Side-chain changes in an antibody Fv modelled against a bacterial carboxymuconolactone decarboxylase-like domain-containing protein

Target sequence: MLTYKIYNEETAPEYAKETLKGYTKKYGFIPNVMGVAAESQAALETYTNAVEVLGNSTLTPAEQQVLYLTVSYENECKYCVAAHTTVGKMFEVNDEVLNDLRNGKEVKDSKLNELIKFTRLVVKNRGRVNAEQVNAFIEAGYSKGNIFDVITVVATKTISNYINHIVETPVDNAFEANLWQGK

Starting Fv, numbered sequentially along each chain: VH: EVQLVESGPALVKPTQTLTLTCSFSGFSLSSGRNYFSWIRQPPGKALEWLALILIDNPGDYITYSSSLKTRLTISKDTSKSQVVLTMTNMDPVDTATYYCARKKGPPDYDGKPEYLWGRGTLVTVSS VL: QPVLTQPPSASGTPGQRVTISCSGSSSKVGGYEVSWYQQVPGTAPKLLIYGNSNRPSGVPDRFSGSKSATSASLAISGLQSEDEADYYCAARDTGFLIQYVFGGGTKLTVL

Computed backbone of the complex, before any changes:
């Protein structure tokens, strides 16, 4: 039977050590999904770099957490819903928003709801959205660049969501307060 | 009325441990997320953030300035309505006014964050 | 950890508009949420702007904040003598462990 390691800074392949040290610095620990992802240089570095360059987006850190949670809900990743609920609180996402996302509901804030709706359409339709749907997103106050930021988030979370499906990654203690039962 | 009052020693000798208390009133910790920070300002110099405690149900989250984390401990005492900062191994360069600040996170869609600073307390580190 | 750079001073005459800039050490402010504080000498800082551009209750609308991908700005229109103060930008890091960084401050003189 194939087993999966959760690497740390000492046990990781050389290509992963600096990246995992970065997670310890940012989080105080290495999230289990990143410890698992260290088995692949491409998975670990692509995920890590994508999140880093999203720091240049006009989407706020709170909006990015909303997106991560939205995609993880749609992809049914229990680990990532727990993780991004917890991290969403750190980025001051409202409790009502977090609860609505965890239950697949629309949110009351109209602009934020257009971000969520567009993201759900992209995930569900494998990127096939029509001009009316794109126009609704733009008219809500998001840019053309934000369209591609959403796609970037979807791609990035697919890496972690699918790793967690295959590995059945255990939820870190830091995220256990926000476990999620699934849809 | 929401109030934050810092208290602690005005004078500390080098190597001693500083303990500062932020006493708060006019709100309940159970009424949403509460972010308490300690910030300091040496005389005539810029503000420097030291530590934060997010008091949330079911658990608290704590973070420290990366440069000072080995010297700092932040905690709460809910029975006394206090947030406490401890800083070890004080040095004359740590002479500063120390501020407590509180940010209430919005609990719903229409809530706005409330943000308040205490008046600060001057701590002088001198032999 | 990012360094936030502000001009050390700014000046204007009553009625003018003054802008104070805040930039990151690597020009990466696009993903950070920026806040601005006013500090009158001898007093605690007062929040002027949060979430890049929002004003808390009691802050006049002549104070405004904006952010681009590379910098943040505080603008003060209709400058008044009581606006003479130190102004600090602050941003939080994007990590789970919340880290706040203050800029070096800008001393605003009203001529």

All structures here are computed, so every effect on binding is a prediction rather than a measurement.

1. The first design makes the change heavy-chain R33K. In CDR-H1, R33 hydrogen-bonds to the backbone of target K89 and V93 and forms a salt bridge with D95. Modelling places the variant far below the starting design, which remains the working design. No reliable bound arrangement emerges. Lysine keeps the charge, but probably cannot reproduce the spread of hydrogen bonds made by arginine's guanidinium group.

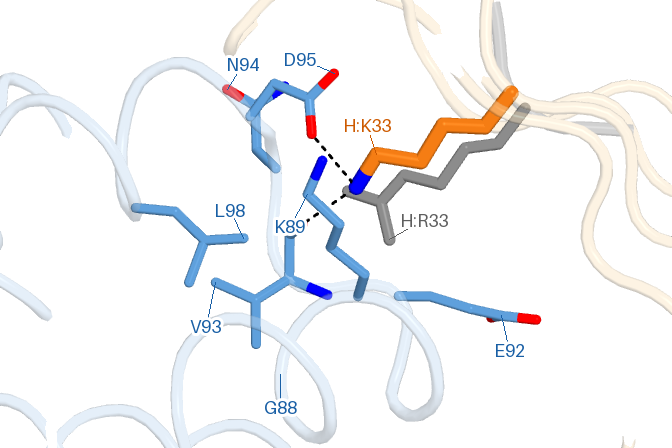
Heavy-chain R33K near target K89, V93 and D95, with the old side chain gray, the new one orange and target residues blue. Only one of the repeated predictions is pictured each time, with dashes for its possible hydrogen bonds; the discussion ignores those that don't recur across predictions.

2. This design combines heavy-chain D108T in CDR-H3 with light-chain I98P in CDR-L3. D108 lies against target E96 and hydrogen-bonds through its backbone to N94, while I98 touches target M90. Versus the working design, the variant is predicted to be much the stronger binder, and both changes are kept. T108 still meets E96, and P98 covers F91 as well as M90, although hydrogen bonds to target N94, M90 and K26 disappear. Less repulsion from E96 and better nonpolar packing are both plausible, but their shares cannot be separated.

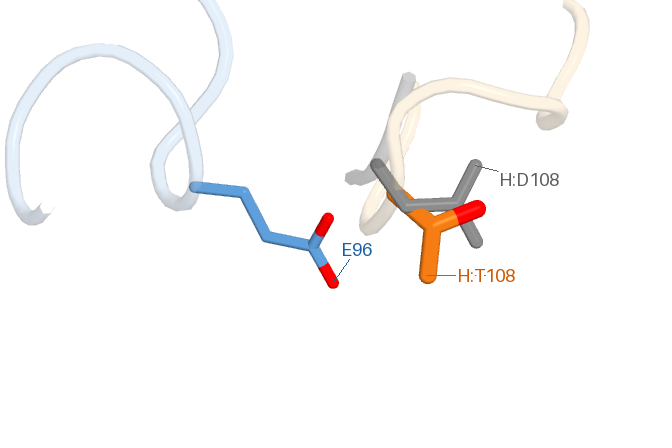
Heavy-chain D108T beside target E96.

3. Heavy-chain Y35F is paired with light-chain G95E. Y35, in CDR-H1, hydrogen-bonds to the backbone of target K89 and rests on E92; G95, in CDR-L3, bonds through its backbone to target Q65. Predicted recognition of the target is far poorer than in the working design, and neither change is kept. F35 retains only the E92 contact, and E95 trades the Q65 bond for a salt bridge with target K26. Losing either the tyrosine hydroxyl or glycine's conformational freedom could be responsible.

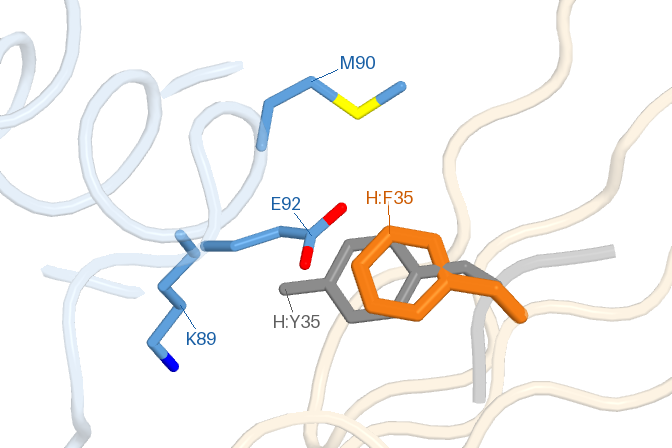
Heavy-chain Y35F with target K89, M90 and E92.

4. Heavy-chain T108R replaces the threonine that lies against target E96. The calculation places it about level with the working design, so threonine stays. Arginine forms a salt bridge with E96 but also approaches target K108, and the attraction and repulsion may cancel.

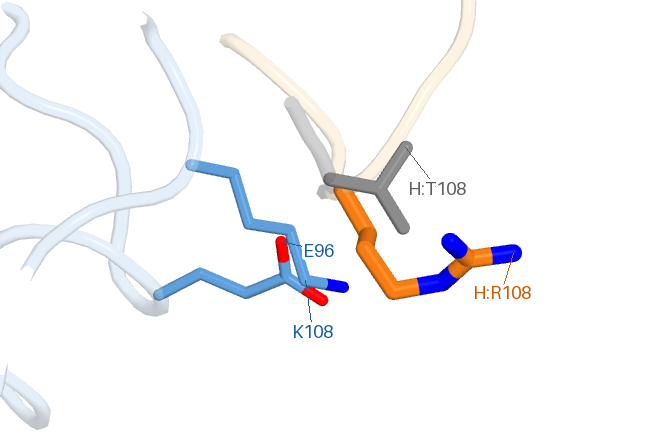
Heavy-chain T108R with target E96 and K108.

5. Light-chain F96Y adds a hydroxyl to the CDR-L3 ring that contacts target Y27. The variant is expected to bind about as well as the working design and is not adopted. Y96 hydrogen-bonds to target Y23 and packs against Y23, Y27 and V51, while heavy-chain K69 gains a bond to the target K25 backbone. The new bonds may only repay the cost of removing water from polar groups.

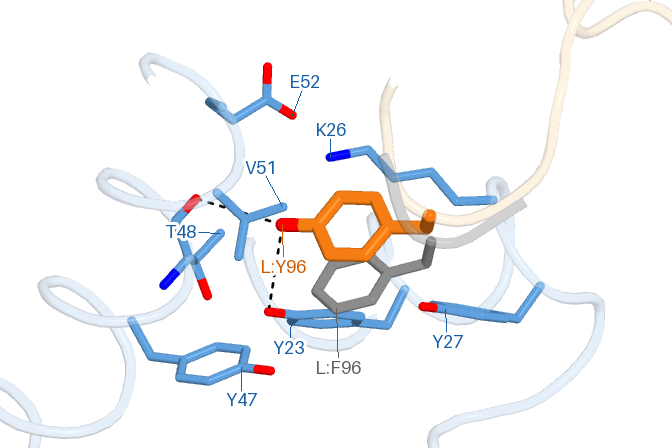
Light-chain F96Y among target Y23, Y27 and V51.

6. Light-chain Q99D alters a CDR-L3 residue with no persistent target contact. Modelled recognition is poorer than in the working design, and glutamine stays. Aspartate makes no lasting contact either, so the contacts do not explain the loss.

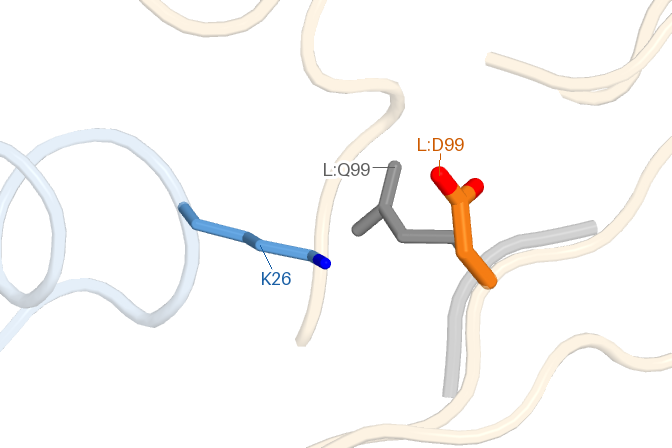
Light-chain Q99D and target K26.

7. Light-chain D93M changes a CDR-L3 residue that only grazes target P61 and F91. The prediction places it above the working design, and it is carried forward. Methionine is just as peripheral, but light-chain L97 gains contact with target V87. The benefit may be indirect, arising from a shift in the loop or the removal of a charge near nonpolar surface.

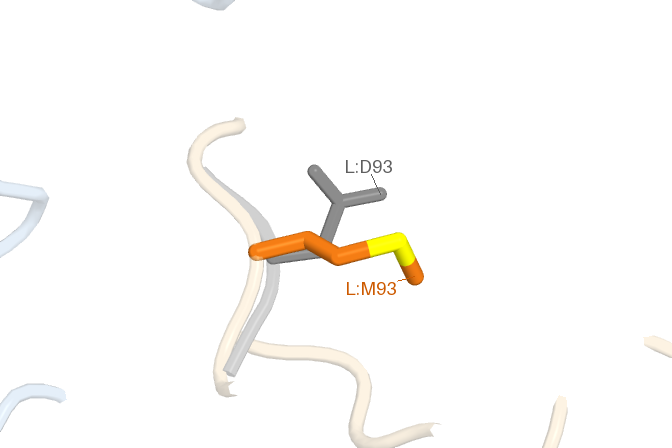
Light-chain D93M, with no target residue close enough to be drawn.

8. This design joins heavy-chain Y35M and L54W. Y35 supplies its hydrogen bond to the target K89 backbone, and L54, in CDR-H2, lies against target K89 and M90. Versus the working design, the variant is predicted to be much the weaker binder, and both changes are dropped. M35 loses the bond and scarcely reaches target E92. W54 bonds to the target M90 backbone and touches M90 and E92, while heavy-chain T63 loses contact with M90. As in design 3, the Y35 hydroxyl is missing, though tryptophan's bulk could equally be the cause.

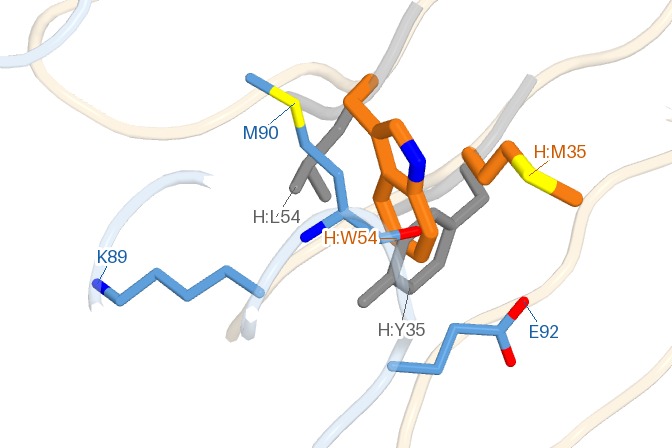
Heavy-chain L54W and Y35M with target K89, M90 and E92.

9. Heavy-chain Y61E replaces a CDR-H2 tyrosine that covers target T86 and M90 and hydrogen-bonds to N178. Computed recognition is poorer than in the working design, so tyrosine stays. Glutamate still contacts T86 and M90 but loses the hydrogen bond, and light-chain L97 shifts from target V87 to M90. An unpartnered charge beside methionine is a likely cost.

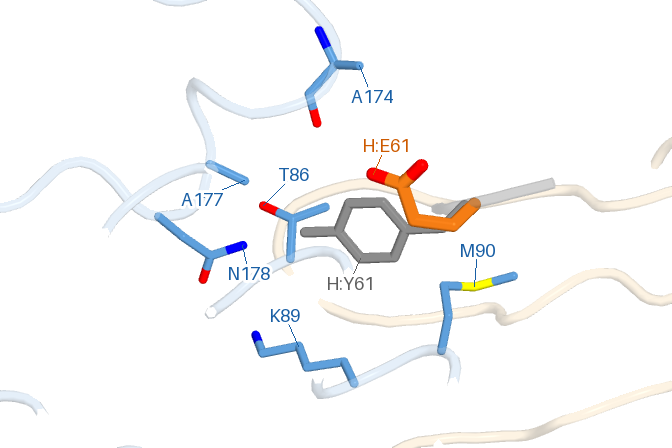
Heavy-chain Y61E near target T86, M90 and N178.

10. Heavy-chain Y109F removes the hydroxyl from a CDR-H3 residue that contacts target E96, V97, V107, K108 and D109 and hydrogen-bonds to D100 and the K108 backbone. Modelling places it roughly level with the working design, which is retained. F109 loses those bonds and keeps packing only with K108 and D109, but its backbone and that of heavy-chain P107 now bond to target E96. These bonds may compensate, or the hydroxyl may contribute little.

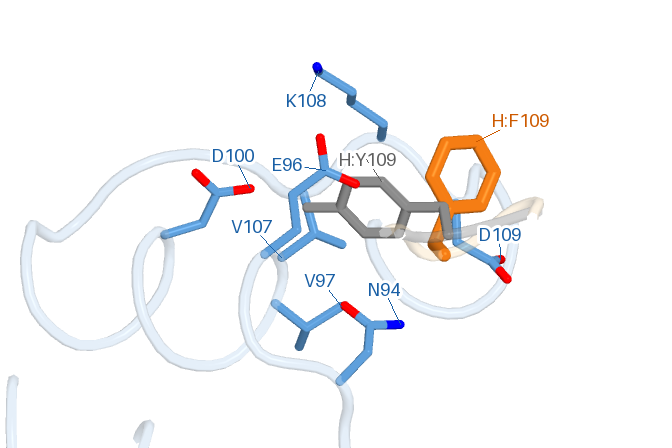
Heavy-chain Y109F with target E96, D100, K108 and D109.

11. Heavy-chain Y61Q returns to the tyrosine that meets target T86, M90 and N178. The variant is predicted to bind about as well as the working design and is not kept. Glutamine preserves the T86 and M90 contacts and hydrogen-bonds to the target A174 backbone, while heavy-chain L52 gains contact with M90. Comparison with glutamate suggests that a neutral hydrogen-bond donor matters more here than a ring.

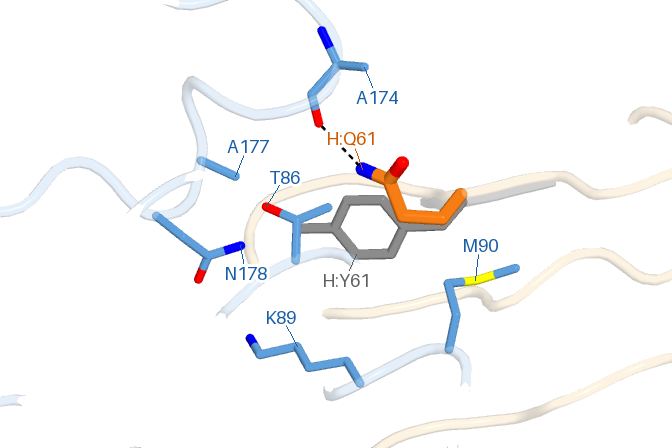
Heavy-chain Y61Q near target T86, M90 and A174.

12. Light-chain G31D and N52D are made together. G31, in CDR-L1, shares a backbone hydrogen bond with target S57, and N52, in CDR-L2, brushes target T60. Predicted recognition is far poorer than in the working design, and both are discarded. D31 lies against target G55 and N56 without the backbone bond, and D52 has no stable contact. A side chain at position 31 may disturb the close approach of the backbones, but either new charge could also contribute.

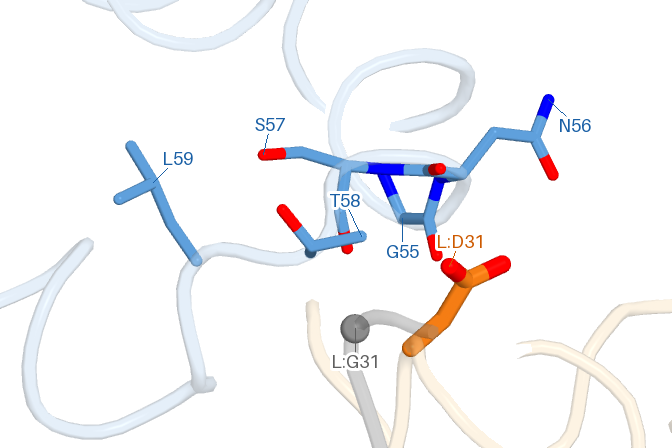
Light-chain G31D beside target G55, N56 and S57.

13. Heavy-chain S31D accompanies light-chain T94S. S31, in CDR-H1, has no persistent target contact, whereas T94, in CDR-L3, touches target G55, P61 and Q64. The calculation places the pair above the working design, and both are kept. D31 also lacks stable contacts, while S94 stays against P61 and hydrogen-bonds to Q64. Light-chain L97 gains contact with target M90 as heavy-chain T63 loses it, and light-chain G31 loses its bond to target S57. The Q64 bond is a plausible source of the gain, although neither change is tested alone.

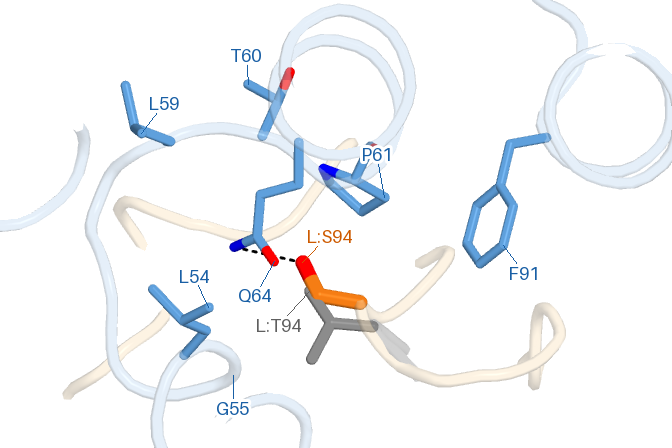
Light-chain T94S with target G55, P61 and Q64.

14. Light-chain R92L replaces a CDR-L3 arginine that packs against target F91 and E92, bonding to the F91 backbone and forming a salt bridge with E92. The variant is expected to bind about as well as the working design, so arginine stays. Leucine contacts target P61 and F91, light-chain Y100 gains a hydrogen bond to target E92, and light-chain E33 loses contact with target T60. The new interactions appear to offset the lost ones.

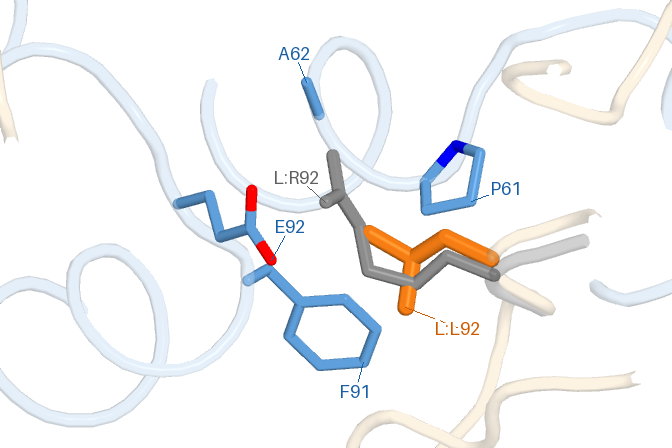
Light-chain R92L with target P61, F91 and E92.

The best design overall is design 13, carrying heavy-chain S31D and D108T and light-chain D93M, T94S and I98P. It is predicted to bind far better than the starting Fv, with a confidently modelled interface.

Final sequences: VH: EVQLVESGPALVKPTQTLTLTCSFSGFSLSDGRNYFSWIRQPPGKALEWLALILIDNPGDYITYSSSLKTRLTISKDTSKSQVVLTMTNMDPVDTATYYCARKKGPPTYDGKPEYLWGRGTLVTVSS VL: QPVLTQPPSASGTPGQRVTISCSGSSSKVGGYEVSWYQQVPGTAPKLLIYGNSNRPSGVPDRFSGSKSATSASLAISGLQSEDEADYYCAARMSGFLPQYVFGGGTKLTVL

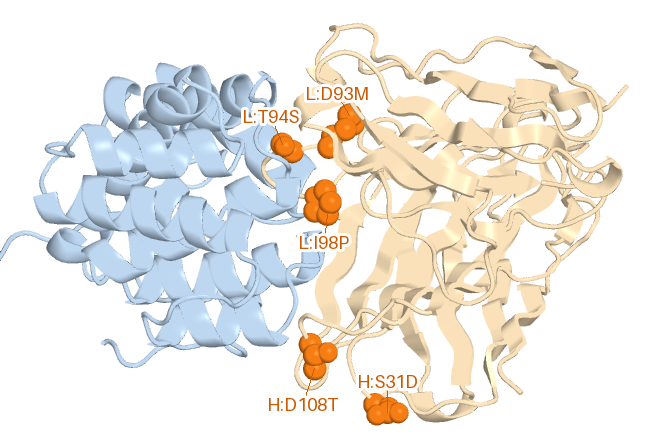
The final complex, with the target pale blue, the binder pale orange and side chains that differ from the start shown as orange spheres.

The predictions favor a binder centered on target K89 to D95. Heavy-chain R33 bonds to the backbone there and pairs with D95, and lysine is a poor substitute. Heavy-chain Y35 also appears worth preserving, although it is only ever changed alongside another residue. In the final model, heavy-chain D56 and K103 pair with target K89 and E92, respectively.

Nonpolar side chains cover target V87, M90 and F91, supplied by heavy-chain L54 and light-chain L97 and P98. Nearby, the predictions favor a neutral donor, tyrosine or glutamine, at heavy-chain 61. Either phenylalanine or tyrosine serves at light-chain 96, against target Y23 and Y27, and at heavy-chain 109, against target K108. Light-chain 92 accepts arginine or leucine.

Methionine is favored over aspartate at light-chain 93. With less certainty, so are serine at light-chain 94, facing target Q64, and a nonacidic residue at heavy-chain 108, facing target E96. The predictions argue against acids at heavy-chain 61 and light-chain 99, and suggest caution with tryptophan at heavy-chain 54 or replacement of light-chain G31 and G95. An added salt bridge or hydrogen bond does not by itself ensure a predicted gain.